Client: What are we starting from, and how does it sit on the target?

Consultant: The target is a bacterial DUF433 domain-containing protein: MVTTGSGSELIVRKPRVQGGEPVIRGTRVPVRSIVIATQEYDGDLARVAHAFTIDEAAVRAALAYYERHTADIDRSIWEHEQAALS

The starting design is a helical minibinder: PSFEASSKLAPKLMELLERFLKAADDDDDDDEADELENRITFYMDYGIRQGMHELVRYAWSLLNKAD

A model of the two together, with the target as the first chain:
């Protein structure tokens, strides 16, 4: 995808990072973890940004990605939790 | 999880992170690094849910150092 100055550039996939899951550009932080932390911090995006040492803009980009790819991210969260239970 | 499982999170997470950083730095250990990253990230998500916020923040800072 080719874009200029959009939030979509902040979320990338790399084969060797998080198994190819969408992550914050320049980090190994997956969108999945941002979603979990946002829930745990009751939507306090500044606390989420602090927890991962990223900008709040990156947190917002991850959550926007989640809105567009909700089923994929929810499935990833569910799969991780099932692995922990087995 | 049990009390014992919760009290062991920090040392286990640090052990896995040390192994990951060594494996990621050595190009011959790519499969091990991928598996370690998956395990580490599971524990970090679990730690967020358990209120271990400072441990998890530190762990992410270490994990993000690997390219």
């Amino acid at each position: 995808m080719v874009t200029t100055g959009s939030g979509s550039e902040l979320i990338v996939r790399k084969p060797r990072v998080q198994g190819g899951e969408p992550v914050i550009r320049g980090t190994r932080v997956p969108v999945r973890s941002i979603v979990i932390a946002t829930q745990e911090y009751d939507g306090d995006l500044a606390r989420v940004a602090h927890a991962f040492t990223i900008d709040e803009a990156a947190v917002r980009a991850a959550l926007a990605y989640y809105e567009r790819h909700t089923a994929d991210i929810d499935r990833s969260i569910w799969e991780h939790e099932q692995a922990a239970l087995s | 999880p049990s009390f014992e499982a919760s009290s062991k999170l920090a040392p286990k997470l640090m052990e896995l992170l040390e192994r990951f950083l060594k494996a990621a730095d050595d190009d011959d250990d790519d499969d091990e690094a991928d598996e370690l990253e998956n395990r580490i990230t599971f524990y970090m998500d679990y730690g967020i849910r358990q209120g271990m916020h400072e441990l998890v923040r530190y762990a992410w800072s270490l994990l993000n150092k690997a390219d």

Every structure here, and every gain, loss or tie, is a computational estimate rather than a measurement. The binder's second helix runs from the target's R16 and Q18 across R32, S33, I36 and E40. Its third helix meets the target's Y41, H50 to F52, and the loop from T27 to P30. Each step mutates the reference, meaning the best design so far.

Client: With R57S, would the binder hold the target more firmly?

Consultant: No, less firmly, by prediction. The binder's R57, on the third helix, hydrogen-bonds to the backbone and side chain of the target's H50 and packs against H50 and A51. Serine keeps only the A51 contact, probably being too short to reach further.

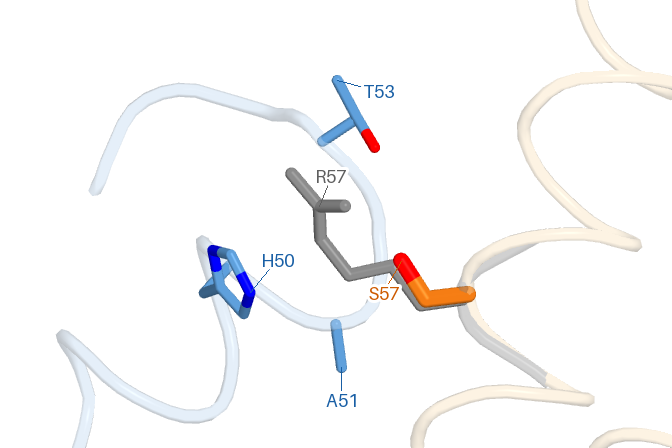
R57S beside the target's H50, A51 and T53, with the old side chain gray, the new one orange and target residues blue. The close-ups each come from a single predicted structure, whose polar contacts are dashed; the discussion ignores those that don't recur across predictions.

Client: Would N64I be preferred over the reference?

Consultant: No, the reference is predicted to bind far better. Near the end of the third helix, N64 rests on the target's T27 and hydrogen-bonds to the R28 backbone. Isoleucine touches T27 and V29 but cannot make that bond, which may leave a polar backbone group unpartnered.

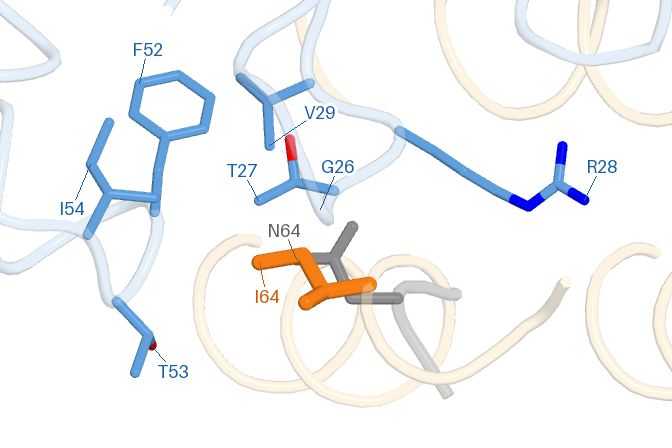
N64I near the target's T27, R28 and V29.

Client: Could W60M boost binding?

Consultant: No, it likely reduces it. The third helix's W60 spreads over the target's R28, V29, P30 and F52. Methionine reaches only V29 and F52, suggesting that this patch suits a broad ring.

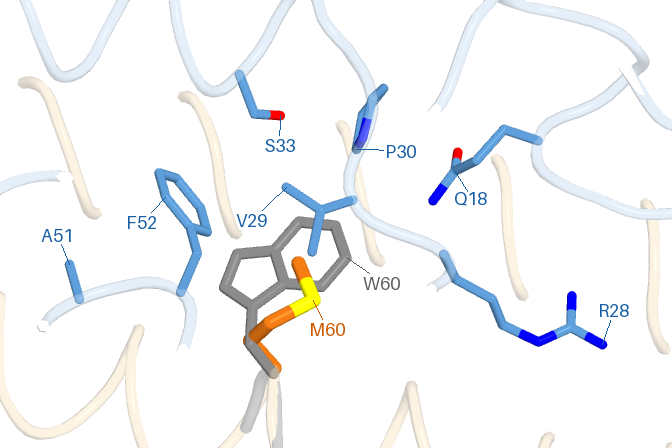
W60M with the target's R28, V29, P30 and F52.

Client: After F20I, is binding tighter or looser?

Consultant: Looser, in the model. F20, on the first helix, only grazes the target's R28, and isoleucine makes no lasting contact. R28 also trades a hydrogen bond with the binder's A66 backbone for a salt bridge with D67. These small shifts do not clearly explain the drop.

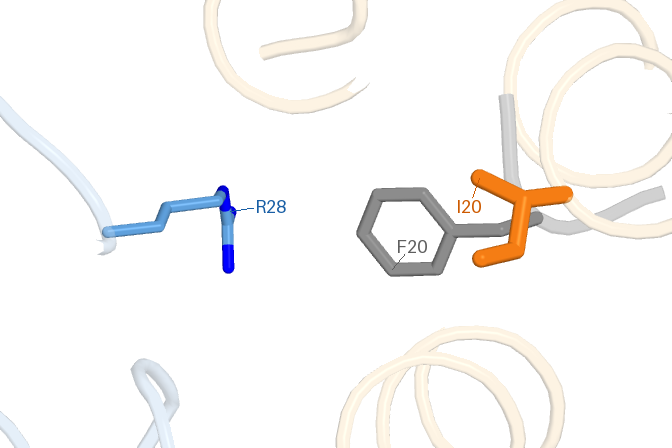
F20I beside the target's R28.

Client: Does binding rise after D45P?

Consultant: No, predicted binding falls sharply. D45, within the second helix, forms a salt bridge with the target's R32, hydrogen-bonds to S33 and packs against S33 and I36. The proline variant cannot be placed reliably. Proline removes the charge and tends to break helices, and either could be responsible.

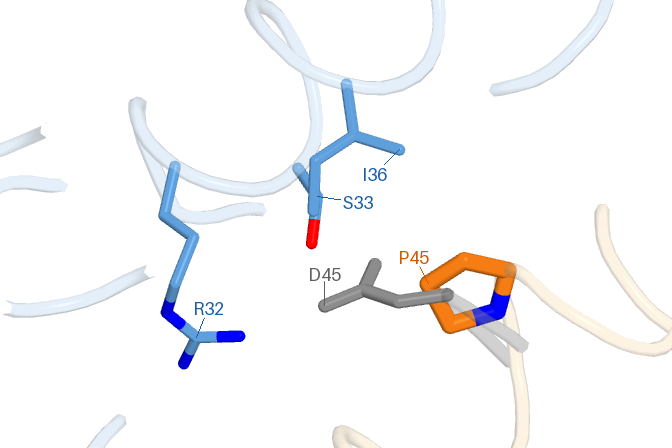
D45P, laid onto the earlier design's pose, near the target's R32, S33 and I36.

Client: Would N64Y give a firmer hold?

Consultant: No, a much weaker one is predicted. Tyrosine still touches the target's T27, but the hydrogen bonds from the binder's N64 and A66 to R28 disappear. Like isoleucine, it apparently cannot replace a compact amide against the loop's backbone.

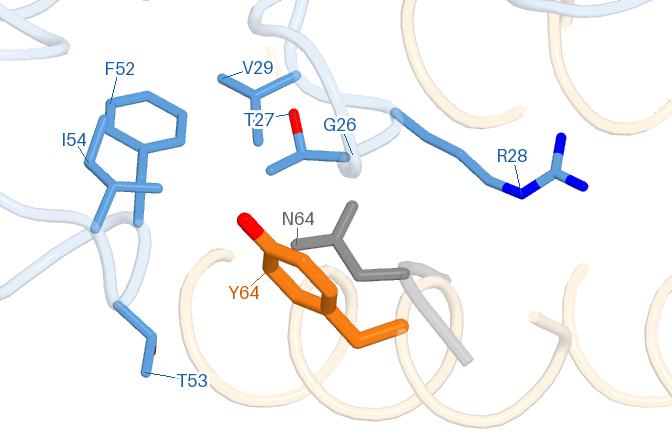
N64Y near the target's T27, R28 and V29.

Client: Would E37I be favored over the reference?

Consultant: No, the reference is expected to bind far better. E37, on the second helix, hydrogen-bonds to the target's Q18 backbone and forms a salt bridge with R28. Isoleucine merely leans on R28, and the binder's L63, N64 and A66 lose their contacts with that arginine. The glutamate may hold R28 in place for them.

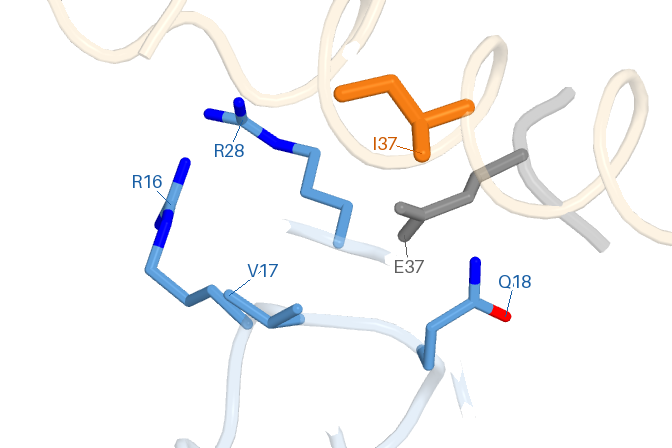
E37I with the target's Q18 and R28.

Client: Could I48T strengthen binding?

Consultant: Yes, it likely does, and it becomes the reference. At this second-helix position, both residues pack against the target's A37 and E40, while the binder's W60 exchanges R28 for S33. A smaller, more polar side chain may sit better beside charged E40, though the contacts do not settle the reason.

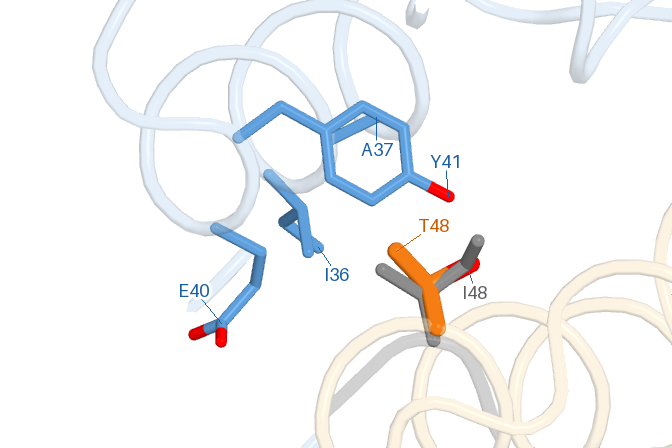
I48T near the target's I36, A37, E40 and Y41.

Client: After R57K, is binding tighter or looser?

Consultant: Apparently neither; predicted binding is unchanged, so arginine stays. Lysine loses the bond to the target's H50 side chain but keeps the packing and the hydrogen bonds to the H50 backbone and to T53, which R57 also reaches in this reference. Given the serine result, a long, positive hydrogen-bond donor seems to be what matters.

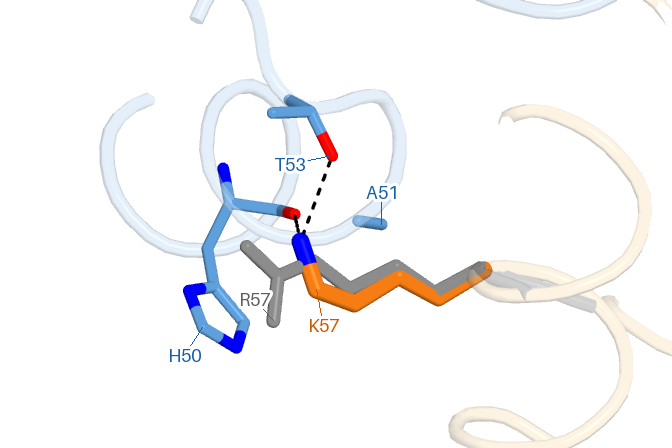
R57K beside the target's H50, A51 and T53.

Client: Does binding rise after R49A?

Consultant: No, it is predicted to fall. The second helix's R49 lies against the target's I36 and forms salt bridges with E40 and E81. Alanine only touches E40, so this acidic patch loses its countercharge, a likely cause.

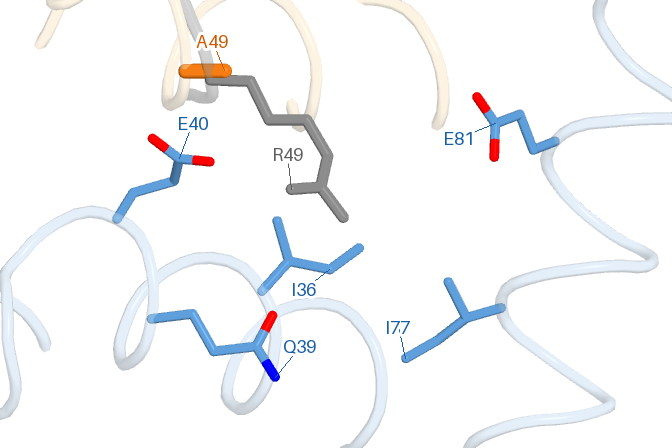
R49A with the target's I36, E40 and E81.

Client: With F42D, would the binder hold on more firmly?

Consultant: Yes, more firmly, by prediction, so it joins I48T in the reference. F42, on the second helix, packs against the target's H80, E81 and A84. Aspartate touches only H80 but hydrogen-bonds to it, and the binder's R49 gains a hydrogen bond to Q39. A polar partner seems to suit this histidine better than a greasy ring does.

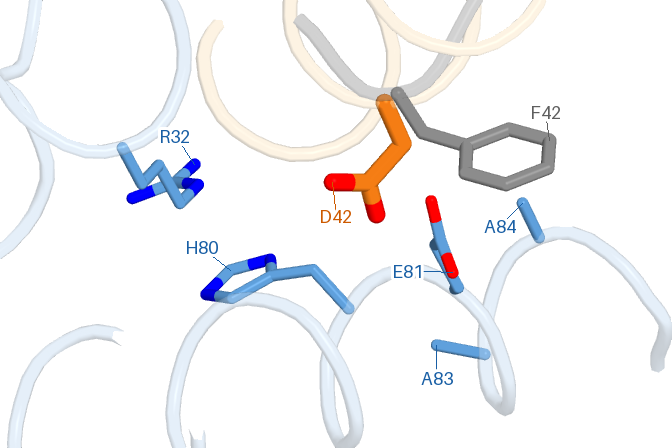
F42D near the target's H80, E81 and A84.

Client: Would L63V be preferred over the reference?

Consultant: No, the reference binds better in the model. Both residues touch the target's R28 from the third helix, but the binder's W60 shifts from S33 to R28, and D30 loses its salt bridge with the target's R16. Valine's shorter reach and poorer fit in helices may contribute.

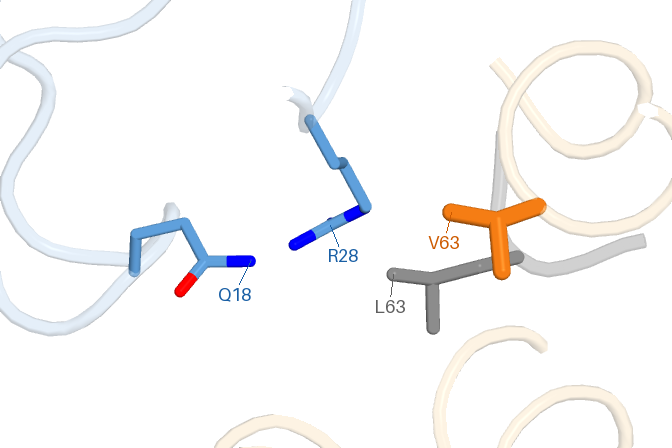
L63V beside the target's Q18 and R28.

Client: Could D30P boost binding?

Consultant: No, it likely stays level, so the mutation is not kept. Proline touches the target's R16 but gives up D30's salt bridge and backbone hydrogen bond to it. The binder's D31 takes over the salt bridge, perhaps compensating. Proline is also generally tolerated at a helix's beginning, as here on the second.

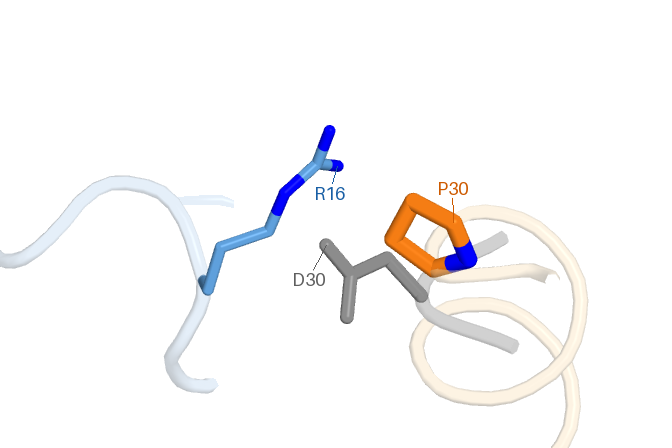
D30P beside the target's R16.

Client: With E37I on the present reference, is binding tighter or looser?

Consultant: Much looser, the prediction says. Isoleucine again loses the hydrogen bond to the target's Q18 backbone and the salt bridge with R28. The surrounding shifts differ this time, so those shared losses are the likeliest explanation.

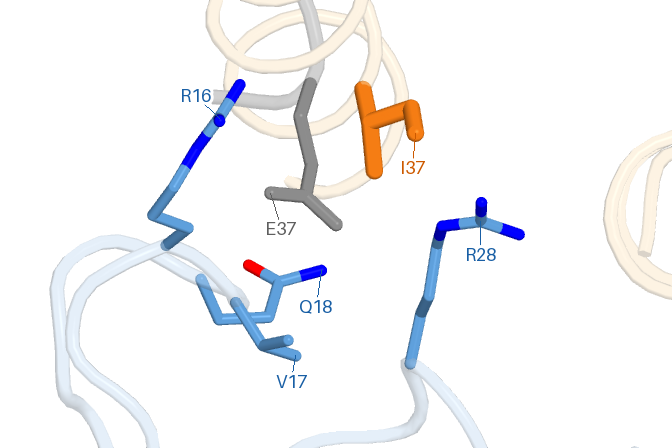
E37I near the target's R16, V17, Q18 and R28.

Client: Does binding rise after N38S?

Consultant: No, predicted binding stays flat, and asparagine remains. In this reference, the second helix's N38 only brushes the target's R32 and H80, and serine just brushes H80, so there seems little to lose.

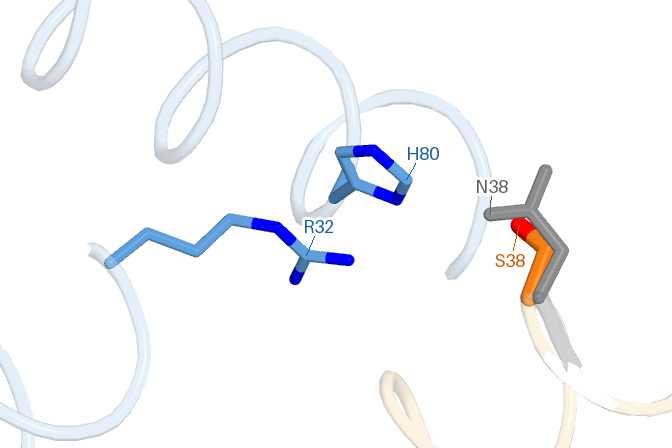
N38S with the target's R32 and H80.

Client: Would K22R give a firmer hold?

Consultant: No, about the same hold is expected, and lysine stays. Neither side chain at this first-helix position contacts the target consistently, and the charge is conserved. The binder's A66 gains a backbone hydrogen bond to the target's R28, without evident benefit.

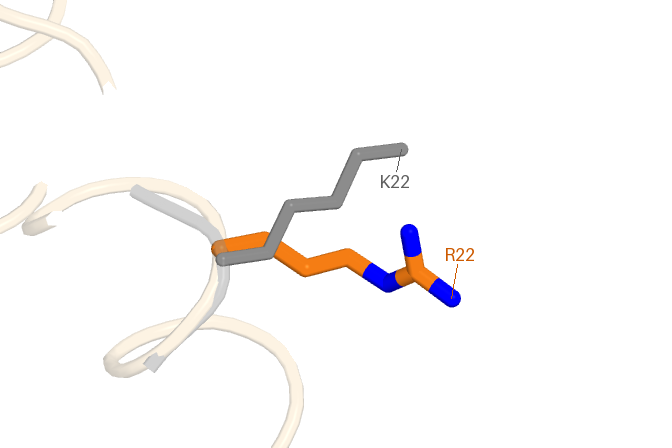
K22R, with no target residue close enough to draw.

Client: Would D26E be favored over the reference?

Consultant: No; neither is predicted to bind better, so the reference stands. The mutation swaps one acid for another in the loop after the first helix, with no lasting target contact either way. The same A66 bond appears, again to no clear effect.

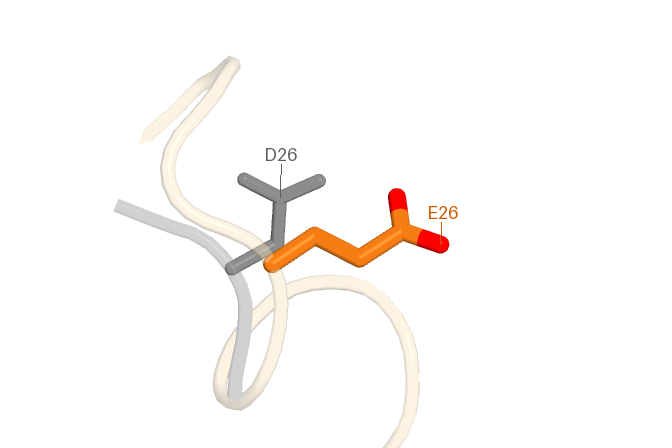
D26E, with no target residue near enough to show.

Client: Which design comes out best overall?

Consultant: The one carrying I48T and F42D, which is predicted to bind far better than the start: PSFEASSKLAPKLMELLERFLKAADDDDDDDEADELENRITDYMDYGTRQGMHELVRYAWSLLNKAD

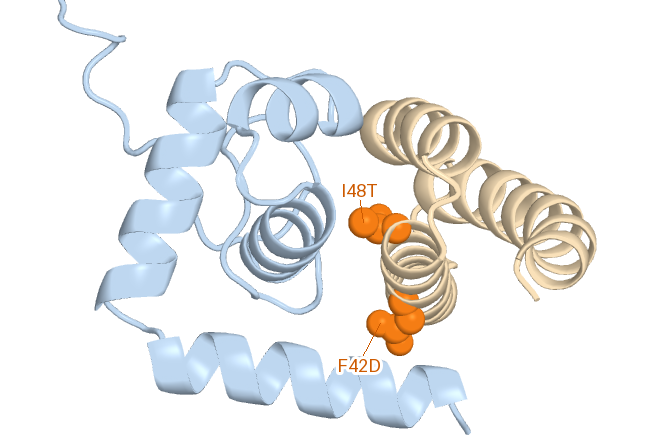
The whole final complex, with the target pale blue, the binder pale orange and side chains that differ from the start as orange spheres.

Client: So what does this target want from a binder?

Consultant: The predictions favor matched charges and hydrogen bonds around an aromatic anchor. On the binder's second helix, that means glutamate at 37 for the target's Q18 and R28, aspartate at 42 for H80, aspartate at 45 for R32 and S33, threonine at 48 against A37 and E40, and arginine at 49 for E40 and E81.

On the third helix, they favor arginine or lysine at 57 for the target's H50, tryptophan at 60 over V29, P30 and F52, leucine at 63 against R28, and asparagine at 64 for the R28 backbone. Phenylalanine is preferred to isoleucine at binder position 20, while 22, 26, 30 and 38 tolerate the substitutions tried.

They argue against shrinking 49, 57, 60 or 63, and most strongly against proline at 45 or trading the polar groups at 37 and 64 for hydrophobic bulk.